The target is a bacterial DUF4258 domain-containing protein, possibly a single domain of a longer chain. Its sequence is: MNGKRKVLIASTFKTQRKESFFLRDMGNREVIEQIREKLREKKYRLSLHSQKRMDKRRILFSEVEYVISTGKIIESYPDDKPFPSYLILGDTYQKKPLYVLCALGEDMVHIITVHWMDPKKWLDPETRRERRYE

The site has three parts: an exposed strand near the N-terminus (around K6 to T12), a sheet face with its neighbouring loop (Y77, D80 to F83, L101, H110 to H115), and a largely basic helix (H49, K52, R53, K56, R57).

The starting design is an 84-residue minibinder: DDSMIAILIADEDVSDDIIYEVFMEADALRFFVSEHGDDEEIDDLIESLVELLKKNDIDLIIDADDFNFSYDADSGNFSFKIKQ

Co-folded model of the target and the binder:
Amino acid sequence: MNGKRKVLIASTFKTQRKESFFLRDMGNREVIEQIREKLREKKYRLSLHSQKRMDKRRILFSEVEYVISTGKIIESYPDDKPFPSYLILGDTYQKKPLYVLCALGEDMVHIITVHWMDPKKWLDPETRRERRYE
Amino acid sequence: DDSMIAILIADEDVSDDIIYEVFMEADALRFFVSEHGDDEEIDDLIESLVELLKKNDIDLIIDADDFNFSYDADSGNFSFKIKQ
Repeated sequence: MNGKRKVLIASTFKTQRKESFFLRDMGNREVIEQIREKLREKKYRLSLHSQKRMDKRRILFSEVEYVISTGKIIESYPDDKPFPSYLILGDTYQKKPLYVLCALGEDMVHIITVHWMDPKKWLDPETRRERRYE
Repeated sequence: DDSMIAILIADEDVSDDIIYEVFMEADALRFFVSEHGDDEEIDDLIESLVELLKKNDIDLIIDADDFNFSYDADSGNFSFKIKQ
């Protein structure tokens, strides 16, 4: 082979953790504080997709910061590779639900995507509508 | 549920930053398909992902519960299919 090639694998497994409820709840509280600390230290990166979506949907980074600082983790993917990821839900200052998907790296938080609540996809901010196959 | 495995093949000199960007885009794709994202939003994301893969000569295969995606760097072709 001319030049060396590398093979890398990423994976996500939605909420299949067998931890006790207490340990999972304690872990999420610790995780969100780690995310907040990295944000305060400016140790974050926006994906290209997140940046484009924020521009297109008129989402300010100050709204993302506010939601992370005041919101909560509603979905956890602790076995995701290369880094565990978490869906954070909170209200902006204008009381609009905003979803922020983050990966927690060793050095940085990676903001994977950000979006407003779409009532066609969510029954309420914490409850997804069932997928319909047509 | 929303499980996904993504396999990436690239030259050794492709930076880790680009690799992480590809994996973040793959995870965003999984997230939007599972939320029944707008077709235009999914199409925009796929276009951005294909452009990134093409620019860096990267092969990518995603096998997820809800969809399959592949990009072949040699041909420049991609495939995206929602699982019914």

Its first strand pairs with the target's exposed strand, its first helix lies across the sheet face, and its second helix meets the basic helix. All structures here are computed, as is every verdict on whether an edit strengthens, weakens or maintains binding. Each candidate is built on and compared with the current lead, initially the starting design. Edits always refer to the binder.

The first candidate, A10V+E12A+F23L+R30K, scores below the starting design. It yields no reliable complex, so only the old contacts can be read. Binder A10 and E12 pair through their backbones with target K6 and K4, F23 rests on target L8, I9, A10 and P82, and R30 touches target T12. A smaller leucine may underfill the space F23 occupies, though any of the edits could be responsible.

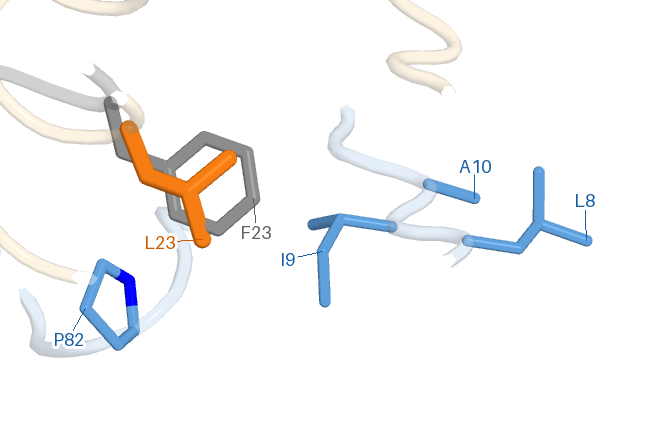
F23L beside target L8, I9, A10 and P82, with the old side chain gray, the new one orange and target residues blue. Here and below, any dashes link polar atoms that lie close in one sampled model; the description keeps to bonds found in a majority of the models.

S3G+F23Y is predicted to be deleterious, again without a dependable pose. Glycine removes the side chain at a position touching target F13 and may loosen the binder's strand. Tyrosine keeps the ring at 23 but brings a hydroxyl into mostly nonpolar surroundings.

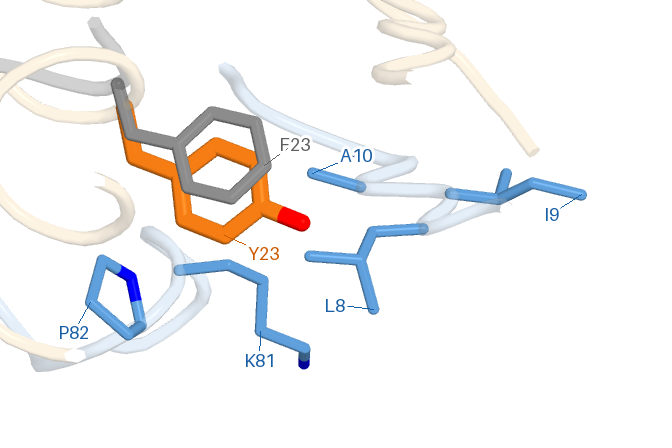
F23Y with target L8, I9, A10, K81 and P82.

A28V+R30N is predicted to bind worse, and its placement is uncertain. Binder A28 sits against target H49, where a branched valine may not fit, and asparagine may be too short to reach target T12 as R30 does. Both residues are also poorer helix formers than those they replace.

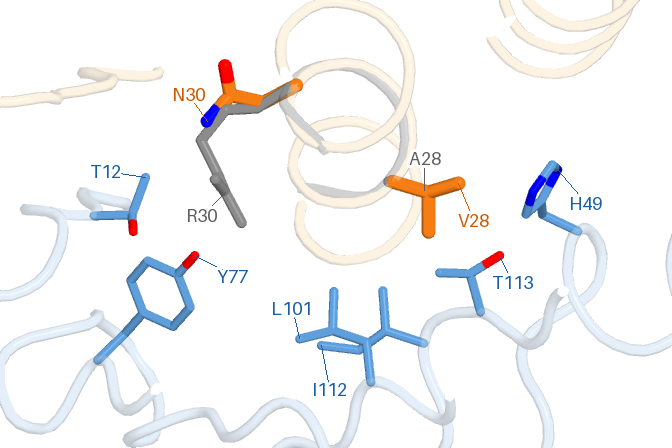
A28V and R30N laid onto the earlier pose, near target T12, H49, Y77 and T113.

D11P+M24F+H36V+D44E is predicted to be advantageous and becomes the current lead. Binder M24 lay against target S47, H110 and I112; F24 keeps H110 and I112 and reaches F83 and A103, suggesting that a ring fills this hollow more fully. V36 settles on target H115, where H36 only grazed K121 and R131. E44 preserves the salt bridge to target K56 and adds packing against it. P11 gives up a salt bridge to target R5, but binder D57 forms one. The credit cannot be divided among the edits.

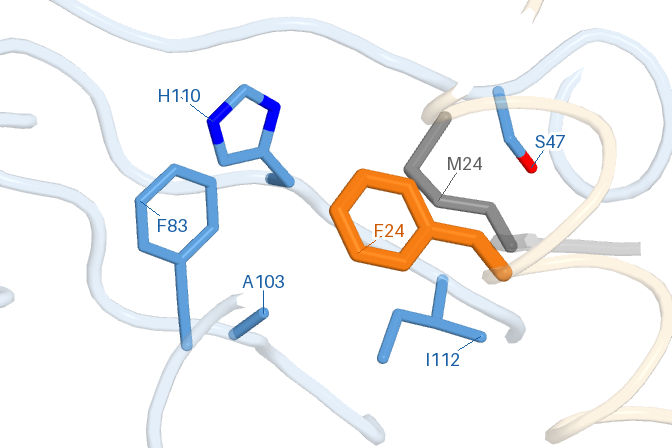
M24F among target S47, F83, A103, H110 and I112.

With D27N+L45T, the design scores far above the current lead and replaces it. Binder D27 had a salt bridge to target K14 but sat close to the like-charged D80. Neutral N27 instead hydrogen-bonds to D80 and the backbone of target K81. Turning a repulsion into a hydrogen bond is a plausible source of the gain, although the edit is not tested alone. In the second helix, L45 lay on target H49, whereas T45 only brushes R53.

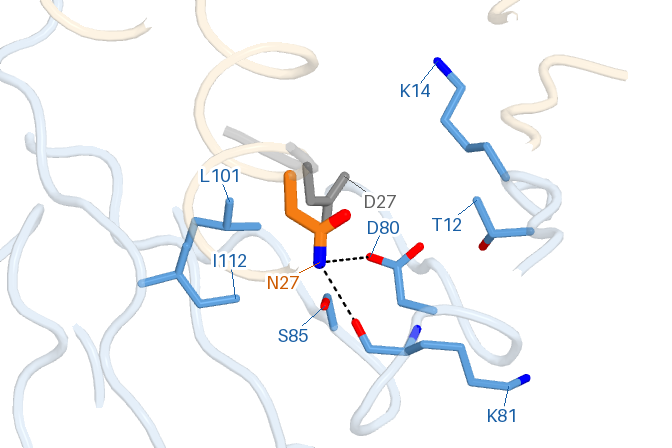
D27N with target K14, D80, K81 and their neighbours.

D2N+E41L+S48D is predicted to be beneficial, and all three edits are carried forward. Binder S48 had no lasting contact, while D48 lies against target H49 and forms salt bridges with K52 and R53, a natural match for the basic helix. The other edits give up contacts: L41 stays on target H115 but loses salt bridges to R53 and R57, and N2 loses the backbone pairing and salt bridge with target K14. D48 is therefore the most visible explanation, though an unproven one.

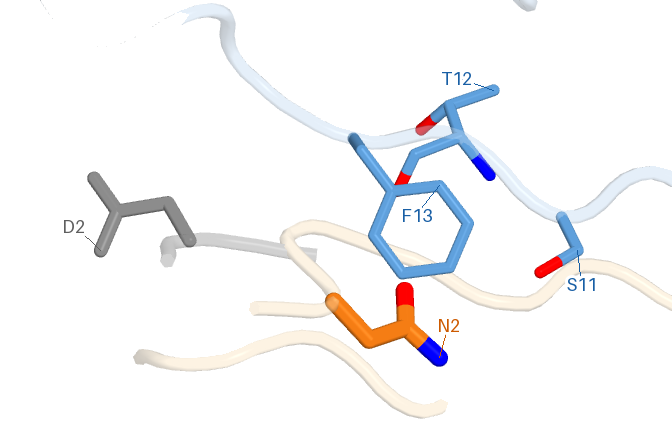
D2N near target S11, T12 and F13, with the old binder laid onto the new pose.

E12P+D48S scores below the current lead. Proline has no backbone NH, and P12 loses the backbone hydrogen bond to target K4 and the packing on R5 and K6, retaining only a touch on K4. S48 still meets target H49 but has no salt bridges to K52 and R53. This fits a useful role for D48, although the weakened strand pairing could equally account for the drop.

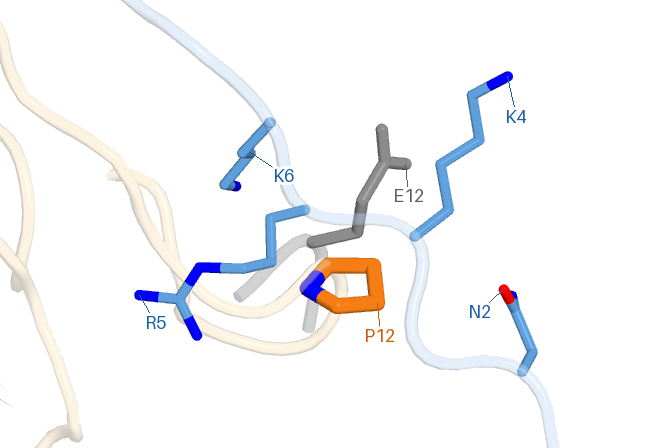
E12P beside target K4, R5 and K6.

D1E+E25P is predicted to be severely damaging, and no trustworthy complex emerges. Binder E25 hydrogen-bonds to target H49 and forms a salt bridge with R53. Proline can do neither and probably distorts the first helix. Lengthening D1, which hydrogen-bonds to target Q16, looks like the milder change.

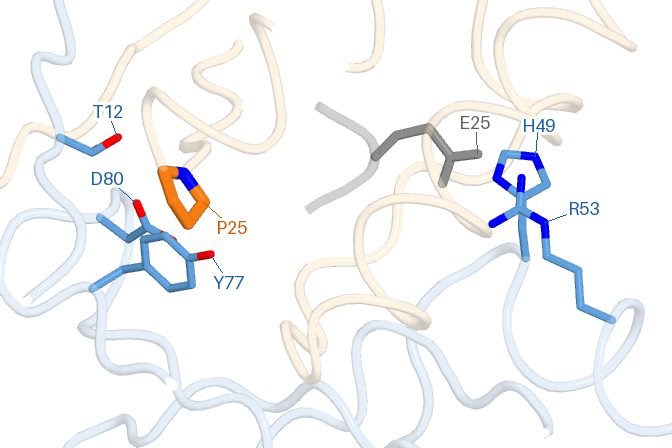
E25P laid onto the earlier pose, with target H49 and R53 among the residues drawn.

F23Y+F24I+R30Y+E40L is predicted to bind much worse, with no settled pose. In the current lead, F23 contacts target L8, A10 and K81, and F24 contacts S47, P82, H110 and I112. Binder R30 hydrogen-bonds to target T12, lies on Y77 and pairs with D80, while E40 pairs with K56. The candidate alters both rings and removes the charges behind both salt bridges, so no single cause stands out.

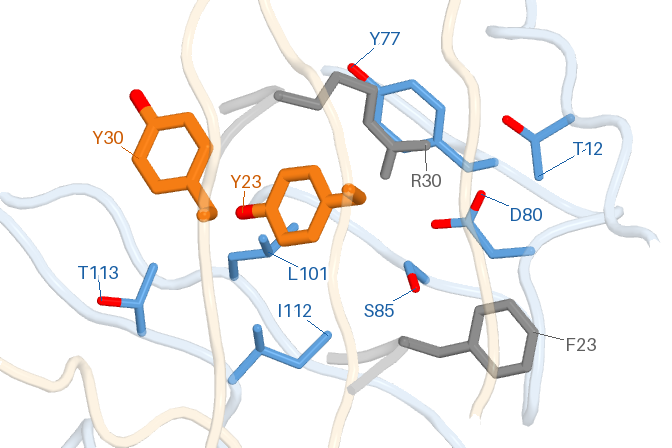
R30Y and F23Y laid onto the earlier pose, near target T12, Y77, D80 and I112.

E12Y+R30D+G37Y+L52W also scores far below the current lead and cannot be placed reliably. Aspartate at 30 would face target D80 with the same charge, the kind of mismatch seen earlier with binder D27. The other edits add large rings at the strand's end beside target K4, in a loop with no stable target contact, and at a position barely reaching target L48.

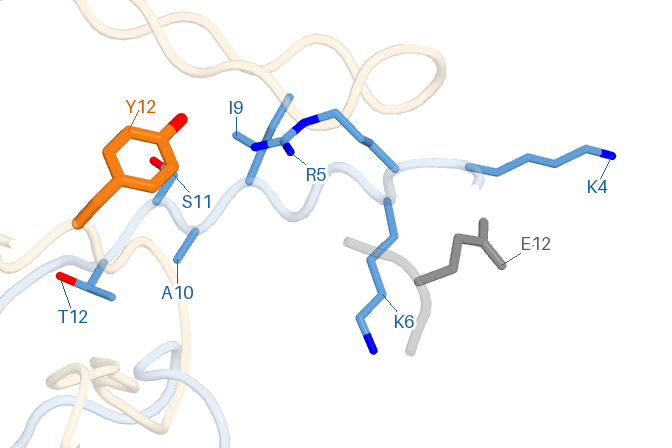
E12Y laid onto the earlier pose, by target K4, R5 and K6.

M4Y+F80T is predicted to be deleterious. Y4 keeps the backbone hydrogen bond to target T12 and adds side-chain packing there, but T80 loses the contact that binder F80 made with target Y133. Binder E21 also loses its salt bridge to target R45 and its hydrogen bond to the L48 backbone. These losses may outweigh the added packing.

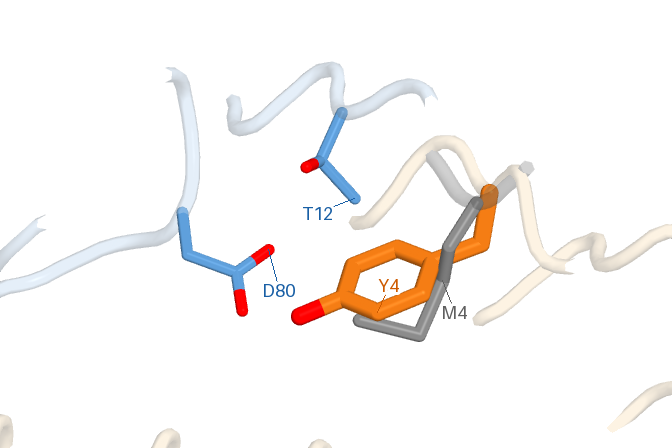
M4Y with target T12 and D80.

For F23A+F32Y+E35A, the prediction is much weaker binding, with no credible pose. Alanine strips away the ring that lay on target L8 and A10, probably leaving a gap. Tyrosine adds a hydroxyl where F32 meets target R53 and T113. E35A removes an acid near target E75, which might be expected to help, but also shortens a side chain resting on L87; any benefit is hidden in this combination.

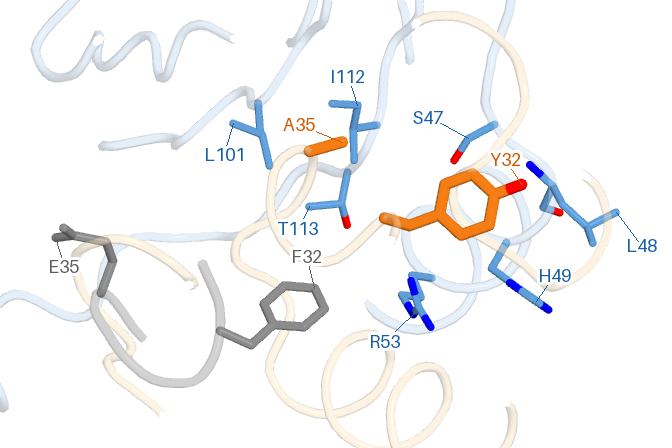
E35A and F32Y laid onto the earlier pose, with target H49, R53 and T113 among the residues drawn.

M4L+L8F+N27H scores far below the current lead. Binder L4 and F8 keep their backbone pairing with target T12 and L8. H27 still hydrogen-bonds to the target K81 backbone, but merely presses on D80 and I112, losing the hydrogen bond to D80. Binder V14 also loses its bond to target K6. Histidine may suit this spot less well than asparagine, but the contacts do not fully explain so large a drop.

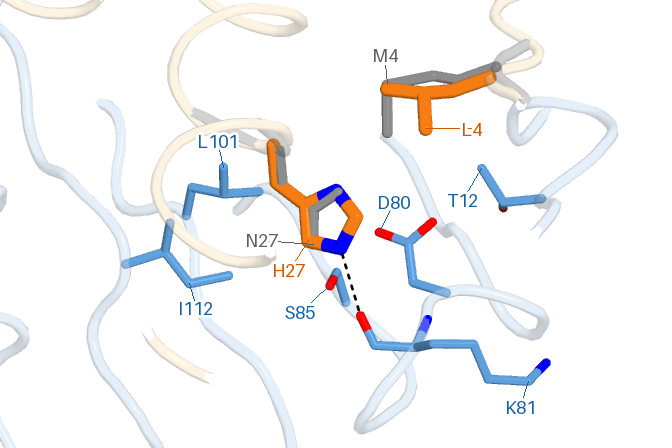
N27H and M4L near target T12, D80, K81 and I112.

A28M+F32Q+L52T is predicted to be strongly deleterious, and the model finds no convincing complex. Binder A28 now sits against target T113, probably with little room for methionine. Glutamine replaces the ring of F32, which covered target R53 and T113, with a flexible polar chain. L52 has little target contact to lose, though threonine could weaken its helix.

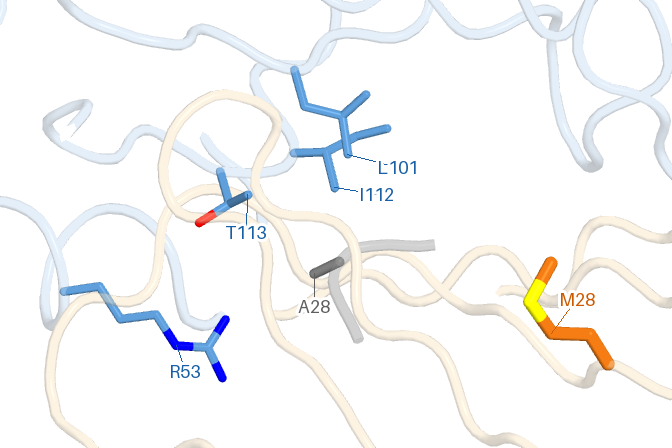
A28M laid onto the earlier pose, near target R53, L101, I112 and T113.

S3Y+L8F+R30H is predicted to bind far worse, leaving the pose unresolved. Histidine is shorter than arginine and mostly uncharged, so it is unlikely to preserve the contacts of R30 with target T12 and D80. The strand edits add bulk against target F13 and L8. F8 was compatible with strand pairing earlier, although that candidate also scored poorly.

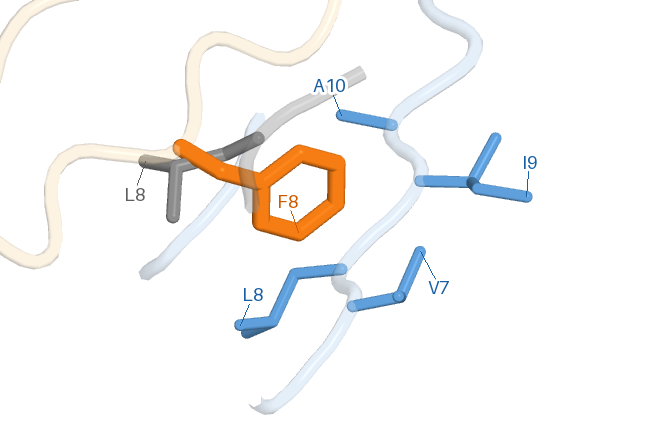
L8F laid onto the earlier pose, along target V7, L8, I9 and A10.

P11Y+F24V+D48Y is predicted to be highly damaging, and the binder shifts on the target. V24 retains target S47 and I112 but no longer reaches P82 or H110, consistent with this hollow favoring a large side chain. Y48 stays on target H49 without the salt bridges to K52 and R53, and Y11 finds no stable partner. The backbone bond between binder M4 and target T12 is lost too.

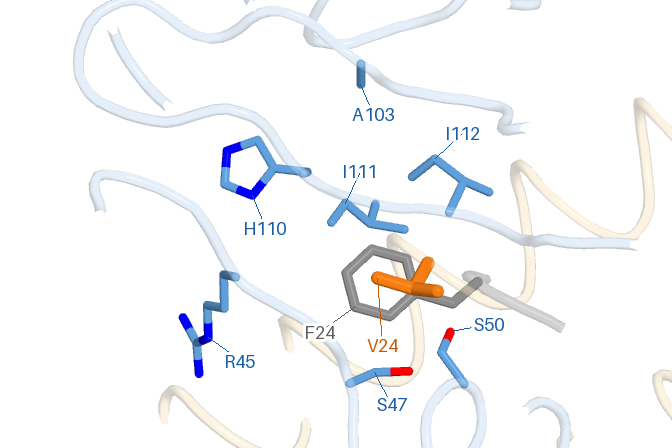
F24V with target S47, A103, H110 and I112.

A28L+R30Q+F31M+T45S scores well below the current lead, by a large margin, and has no reliable pose. Binder F31 spans target L87, Y99, L101, T113 and H115, a broad patch that methionine may cover less well. Leucine again enlarges position 28, glutamine removes the charge facing target D80, and serine trims a side chain touching target R53.

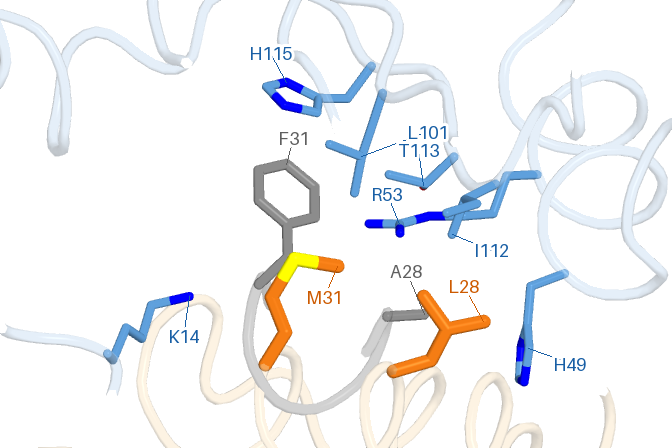
F31M and A28L laid onto the earlier pose, near target L101, I112, T113 and H115.

The best design overall, predicted to bind far better than the start and with a confidently modelled interface, carries D2N+D11P+M24F+D27N+H36V+E41L+D44E+L45T+S48D: DNSMIAILIAPEDVSDDIIYEVFFEANALRFFVSEVGDDELIDETIEDLVELLKKNDIDLIIDADDFNFSYDADSGNFSFKIKQ

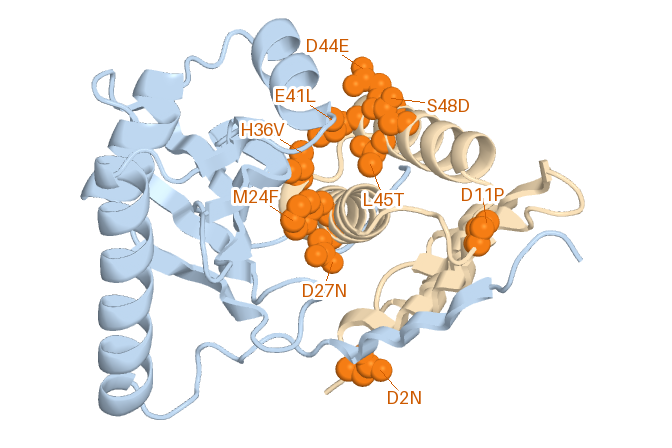
The final complex, with the target pale blue, the binder pale orange and the side chains that differ from the start shown as orange spheres.

Because every candidate combines edits, the preferences at individual positions remain inferences. The predictions favor a binder that pairs with the target's exposed strand through the backbones of positions 4, 6, 8, 10 and 12. On the first helix, they favor phenylalanine at 23, 24, 31 and 32 to cover that strand and the sheet face, with a small alanine at 28 against target T113. Around target D80, they favor a neutral hydrogen-bonding asparagine at 27 and a long, positive arginine at 30. The target's basic helix is best met by acids at binder 25, 40, 44 and 48, while nonpolar residues at 36 and 41 rest on target H115 and F80 rests on target Y133.

The changes to avoid are those that accompany worse predictions: an acid facing target D80, replacement of R30 or the interface phenylalanines, extra bulk at 28, loss of the acid at 48, and proline at 12 or 25, where the backbone is needed for strand pairing or for the helix.